# Side-chain edits in a nanobody against a YdhG-like protein

A loop tryptophan is the most distinctive residue of this site on a YdhG-like domain-containing protein from Actinomycetes, a surface it shares with tyrosines, histidines and a run of charged residues. The binder was a 119-residue nanobody. All structures and binding effects described here were computed, not measured.

Target: MVAPESIDAYIAACADPEVAKRLQRIRETIAAEVPDPEEKIRYGMPAIMLGGRYALHFAAWKKHIGLYPVPTLPAVLEPEVAPFRREKDSVVFPHREPIPYELIGRIAAGVVAQRRAAGN

Starting nanobody: QVQLQESGGGLVQPGGSLRLSCAASGFTFNDFIDSWVRQAPGEGREWVSTIANLDGSTYYADSVKGRFTIARDNVKNTLYLLMDSLKSDDTAVYYCARIVLSSDMRAYWGQGTQVTVSS

The predicted pose of the binder on its target:
Amino acid sequence: MVAPESIDAYIAACADPEVAKRLQRIRETIAAEVPDPEEKIRYGMPAIMLGGRYALHFAAWKKHIGLYPVPTLPAVLEPEVAPFRREKDSVVFPHREPIPYELIGRIAAGVVAQRRAAGN
Amino acid sequence: QVQLQESGGGLVQPGGSLRLSCAASGFTFNDFIDSWVRQAPGEGREWVSTIANLDGSTYYADSVKGRFTIARDNVKNTLYLLMDSLKSDDTAVYYCARIVLSSDMRAYWGQGTQVTVSS
Repeated sequence: MVAPESIDAYIAACADPEVAKRLQRIRETIAAEVPDPEEKIRYGMPAIMLGGRYALHFAAWKKHIGLYPVPTLPAVLEPEVAPFRREKDSVVFPHREPIPYELIGRIAAGVVAQRRAAGN
Repeated sequence: QVQLQESGGGLVQPGGSLRLSCAASGFTFNDFIDSWVRQAPGEGREWVSTIANLDGSTYYADSVKGRFTIARDNVKNTLYLLMDSLKSDDTAVYYCARIVLSSDMRAYWGQGTQVTVSS
């Protein structure tokens, strides 16, 4: 198989079918919150473009799925996100835990809103 | 001032091996993803391999899987690409990149090192 050139190819290359299923659901969840979403591979990772130069990236690693970047979110949402943060803008979901898809949707909506307010 | 500096490129015969290094300096954040990206003449950049700093997870393009190994020495703050079983298709300028997982998702790039596989 050639290097992944699309999110479809990335997910198809995933050896663990449960991880592939999670990646597909995350992809759909983020895209639902983005006006006219464009999909790309950026830095070797699935990315949903948010408009302009910004994107939300997600990728499967050995022990977790990561979501990047997630800047500081509104105070009403941030306490729910905090348990999943590693450092400032990195959010991770361990494979051995359930994926909080509804929260991911609210994260995506929050990031989209921040980008629109910043004019990006 | 942040800097990435590649080294270790050169001319090698098919089936040969090389180790590329990328020395990082000036970075203050530990939340990053390091990658190798290559560019052959007249081609776009092709992603090669990534290592996540947090848990050491690695990922490879299908074209290099089984032949290349990405590794990181956190004491030396140096990224490596160990390349075995080199083929003519591997001829390219190899760049290291660090993607700092901050709000602007900024990528920092090295200058590149040339790898030429030729008999």

Numbering is sequential along each chain and follows no antibody scheme. Each step edited the running best, initially the starting nanobody, and was judged against it.

1. S103G removed the side chain of a CDR3 serine whose backbone hydrogen-bonded to target D89. Introduced into this binder, it was a large predicted improvement for binding, and it was carried forward. Glycine kept the bond, and binder Y59 gained packing against target W61. Glycine's backbone freedom may have let the loop settle more comfortably.

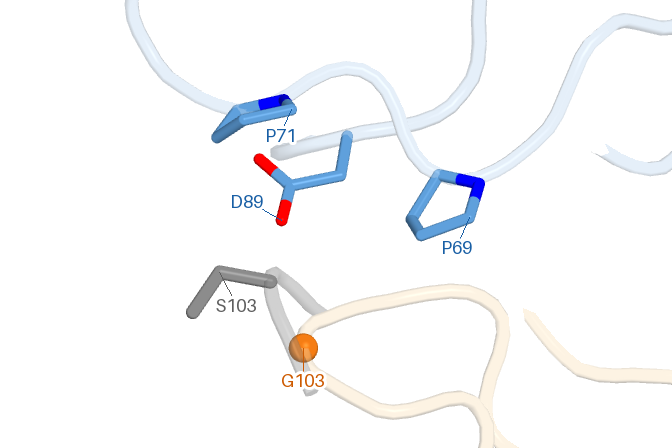
S103G near target P69, P71 and D89, with the old side chain in gray, the new residue in orange and target residues in blue. Only one of the repeated predictions is pictured each time, with dashes for its possible hydrogen bonds; the text goes by what most predictions agree on, which may be fewer bonds.

2. M105W replaced a CDR3 methionine that lay against target H57, Y68 and P69 and made a backbone hydrogen bond to target Y43. Predicted binding went down sharply, and methionine stayed. The variant could not be placed reliably on the target. A rigid indole was probably too big for the space among those rings.

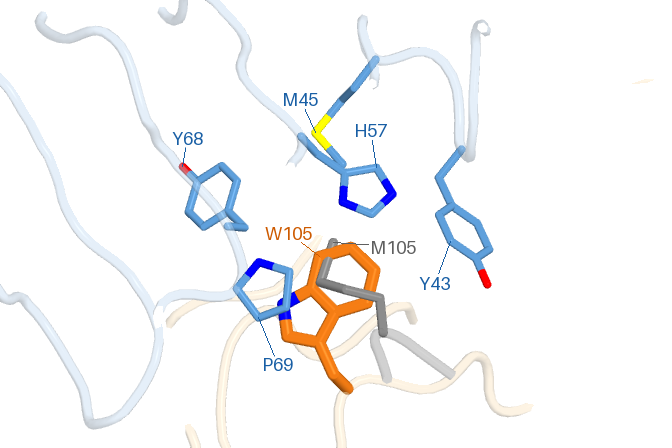
M105W with target Y43, M45, H57, Y68 and P69.

3. M105V put a short, branched side chain in place of that same methionine. As far as predicted binding went, it was beneficial, and it joined the running best. Valine packed against target Y43, H57 and P69. Its compact fit apparently outweighed several losses, including binder W47 against target A3, binder S57 against target W61, and the bond from binder G103 to target D89.

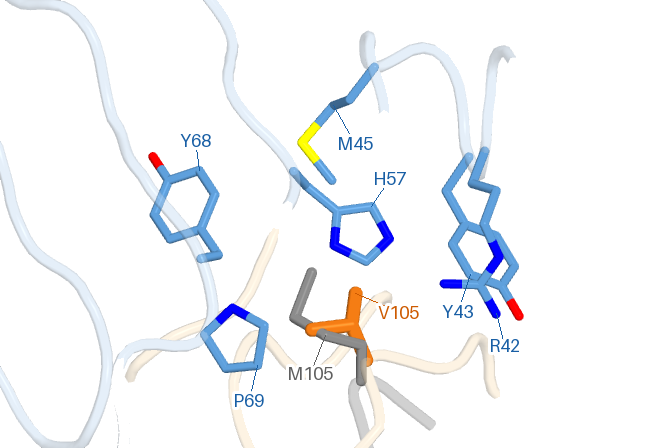
M105V with target R42, Y43, M45, H57, Y68 and P69.

4. A52F added a ring to the CDR2 alanine resting on target W61. The computed outcome for binding was essentially no change, and alanine was retained. Phenylalanine reached target H64 as well as W61, which suggested there was room for a ring but little reward for it.

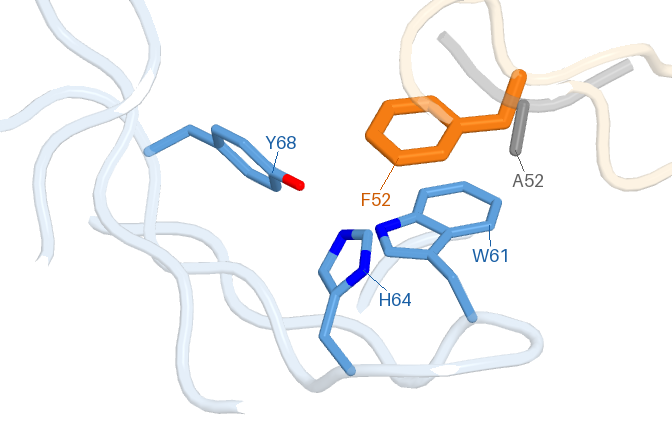
A52F beside target W61, H64 and Y68.

5. A107Y enlarged a CDR3 alanine that touched target Y43. I'd call it a heavy loser for predicted binding, and it was dropped. No dependable bound arrangement emerged, so contacts could not explain the result. A broad, rigid ring may have been hard to fit beside the target's tyrosine.

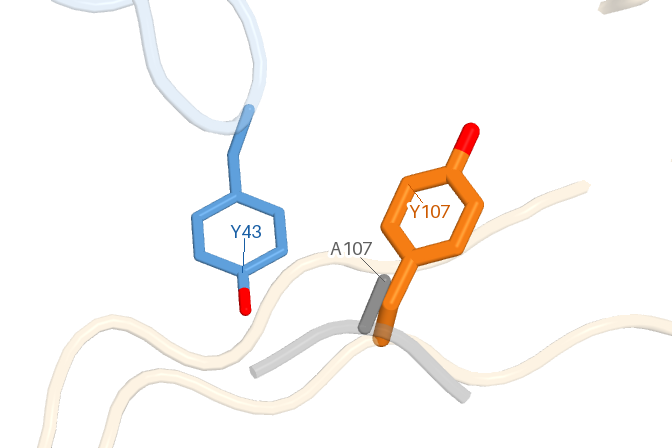
A107Y beside target Y43.

6. I33R replaced the CDR1 isoleucine lying against target M45 and W61. In this binder it was a major setback for modelled binding, and isoleucine stayed. The variant's placement was uncertain, but a long, charged side chain would plausibly be costly to bury against a thioether and an indole.

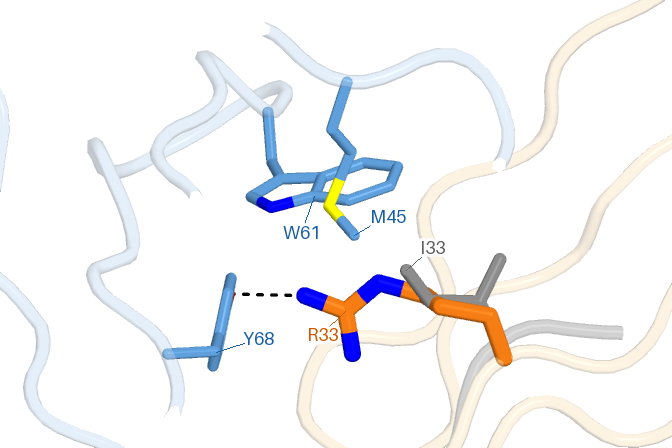
I33R with target M45, W61 and Y68.

7. V105I added one carbon to the CDR3 valine seated against target Y43, H57 and P69. Predicted binding more or less stayed put, so valine remained. Isoleucine kept the same partners. Binder G103 regained its bond to target D89, while binder Y59 lost one to the backbone of target K62. Either branched side chain seemed to fill the space adequately.

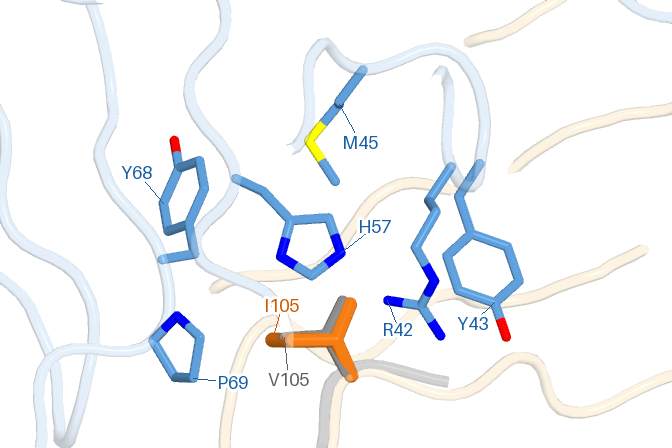
V105I with target R42, Y43, M45, H57, Y68 and P69.

8. D31Q/I99L changed a CDR1 aspartate that touched target E87 and hydrogen-bonded to target S90, along with a CDR3 isoleucine on target Y43. For predicted binding, the pair was detrimental and was not kept. Glutamine touched both of the aspartate's partners without the hydrogen bond, and leucine still met Y43. Binder T58 and Y59 gained contacts with target K62, but binder I33 came off target M45 and binder V105 off target Y43. The losses may account for the decline, though neither edit could be blamed separately.

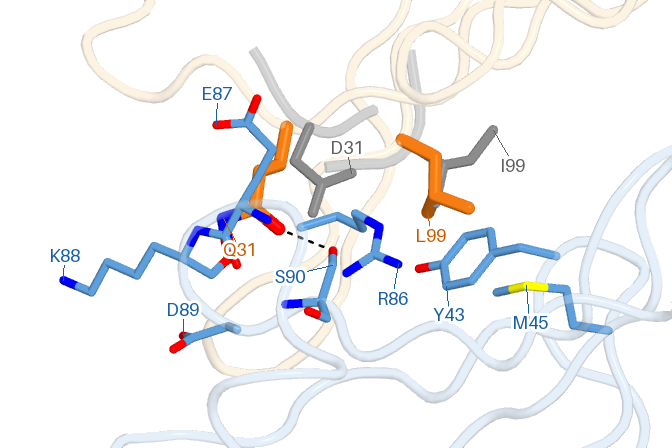
D31Q/I99L with target Y43, M45 and the stretch from R86 to S90.

9. D55T replaced a CDR2 aspartate that hydrogen-bonded to the backbone of target K63 and leaned on target H64. The computed outcome was a steep decline in binding, leaving the running best unchanged. There was no trustworthy pose to inspect. Presumably a hydroxyl on a branched carbon could not stand in for the carboxylate.

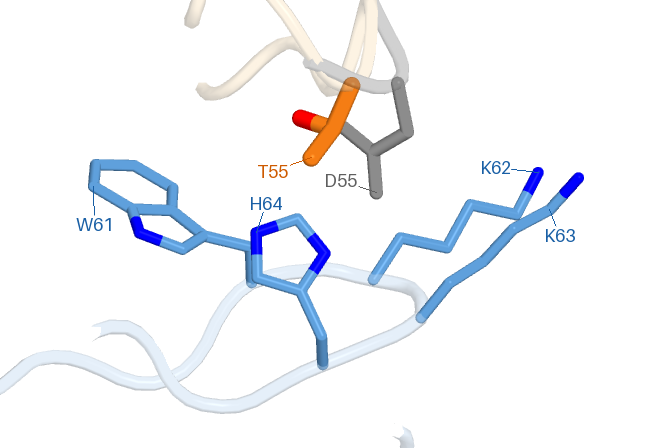
D55T, laid onto the earlier design's pose, with target W61, K62, K63 and H64.

10. D55I swapped the same aspartate for a branched hydrocarbon. I'd call this a loser by a wide margin in the predictions, and it was discarded. Isoleucine found no consistent partner on the target, and its side chain had no way to accept a hydrogen bond, a likely part of the cost.

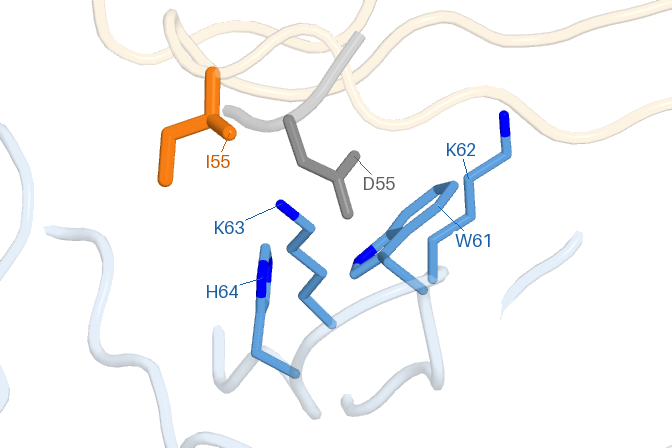
D55I with target W61, K62, K63 and H64.

11. G103V gave a side chain to the CDR3 glycine, which by then only grazed target Y54, P69 and D89. Introduced here, it was a severe setback for predicted binding, and glycine stayed. Yet valine packed against target K88 and made backbone hydrogen bonds to target D89 and R115, while binder W47 returned to target A3. Those gains did not explain the result. Since serine also fared far worse than glycine, the loop may need a conformation that side chains strain.

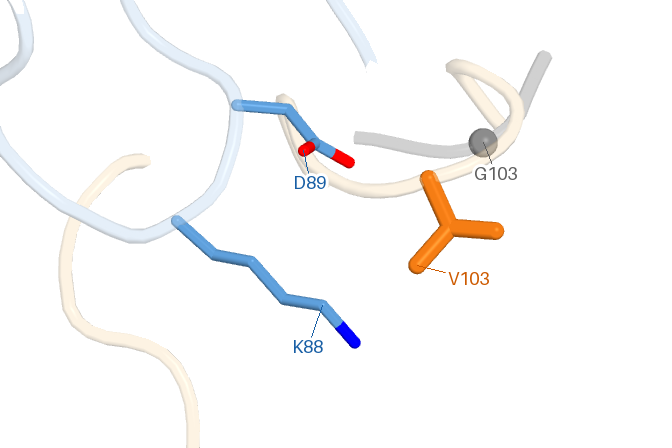
G103V beside target K88 and D89.

12. D55L put leucine in place of the CDR2 aspartate that engaged target K63 and H64. Modelled binding went down, and aspartate was kept. Leucine merely brushed H64. It cost less than the beta-branched threonine and isoleucine, but all three results pointed to a preference for the carboxylate.

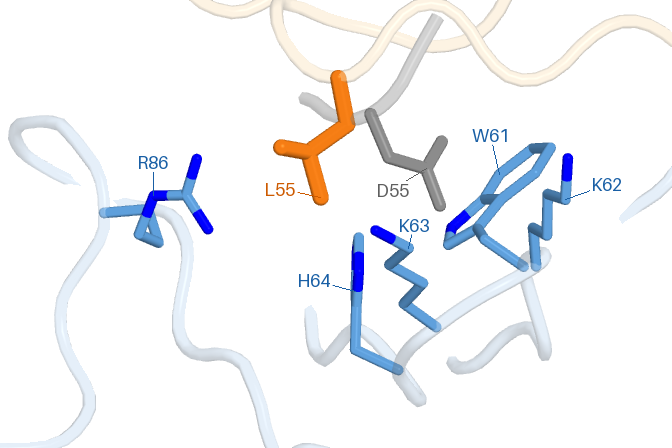
D55L with target W61, K62, K63, H64 and R86.

13. V105A trimmed the CDR3 valine that sat against target Y43, H57 and P69. As far as expected binding went, it was highly detrimental and was set aside. Alanine lost that packing and made only a backbone hydrogen bond to Y43. New contacts from binder D31, T50 and D55 to target S90, W61 and H64, respectively, did not compensate. Alanine probably underfilled a space that tryptophan overfilled.

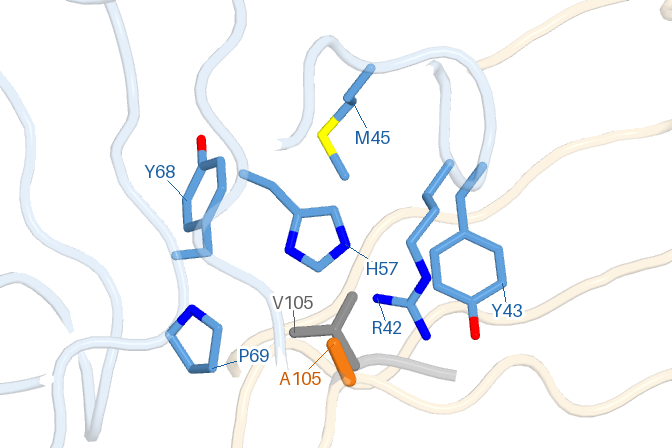
V105A with target R42, Y43, M45, H57, Y68 and P69.

14. L101H/A107V altered two CDR3 residues, a leucine on target Y68 and the alanine on target Y43. The predicted outcome was a large decline in binding, and neither edit was adopted. The complex was too uncertain to read. A polar imidazole may have suited Y68 poorly, or valine may have crowded Y43, but this step could not separate the two.

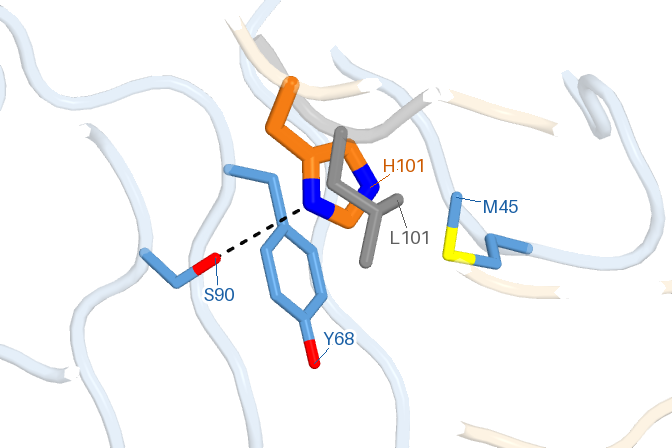
L101H with target M45, Y68 and S90.

15. I99V/A107K shortened one CDR3 side chain and lengthened another, both of which lay against target Y43. I'd call the pair a winner for predicted binding, and it became the running best. Both new residues still met Y43. Binder T58 gained a backbone hydrogen bond to target K62, binder Y59 packed against that lysine, and binder L101 reached target M45. The flexible stem of binder K107 may have fitted where tyrosine could not, or the smaller V99 may have eased the loop's seating. Neither edit was tested alone.

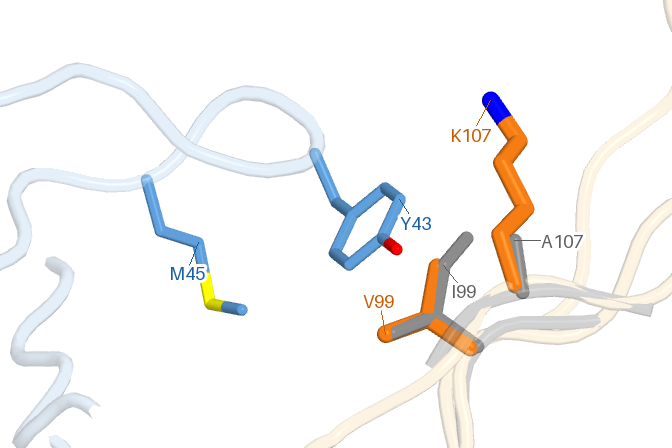
I99V/A107K with target Y43 and M45.

16. L54E made an acid of the CDR2 leucine that touched target E87. In this binder it was a setback for computed binding, and leucine stayed. Glutamate lay against target H64 instead, and the contacts that binder T58 and Y59 had just gained with target K62 disappeared. Repulsion from E87 was a plausible cause.

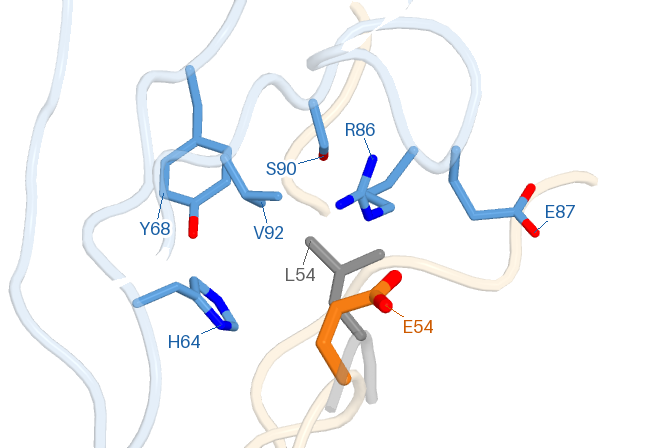
L54E with target H64, Y68, R86, E87, S90 and V92.

The best design overall came from step 15 and carried I99V/S103G/M105V/A107K. It was predicted to bind far better than the start, with a confidently modelled interface.

Final nanobody: QVQLQESGGGLVQPGGSLRLSCAASGFTFNDFIDSWVRQAPGEGREWVSTIANLDGSTYYADSVKGRFTIARDNVKNTLYLLMDSLKSDDTAVYYCARVVLSGDVRKYWGQGTQVTVSS

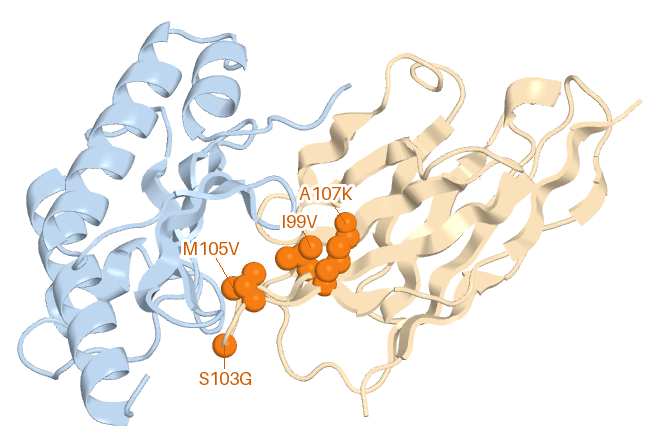
The whole final complex, with the target in pale blue, the binder in pale orange and the side chains that differ from the start as orange spheres.

Against this target, the predictions favored a CDR3 that laid aliphatic groups on aromatic rings. Binder position 105 did best with valine or isoleucine against target Y43, H57 and P69. Binder V99 and K107, supported only as a pair, also met Y43, while binder L101 covered target M45 and Y68. Glycine was preferred at 103, although it contributed little contact itself. Next to it, binder D104 formed a salt bridge with target R53 but was never varied.

In the other loops, the predictions favored nonpolar binder I33 against target M45 and W61, uncharged binder L54 beside target E87, and binder D55 beside target H64. Binder position 52 accepted alanine or phenylalanine on target W61. The hydrogen bond from binder D31 to target S90 and the contacts of binder T58 and Y59 with target K62 looked worth preserving, on less direct evidence. The binder changes they argued against were large rings at 105 or 107, alanine at 105, serine or valine at 103, arginine at 33, glutamate at 54 and loss of the carboxylate at 55.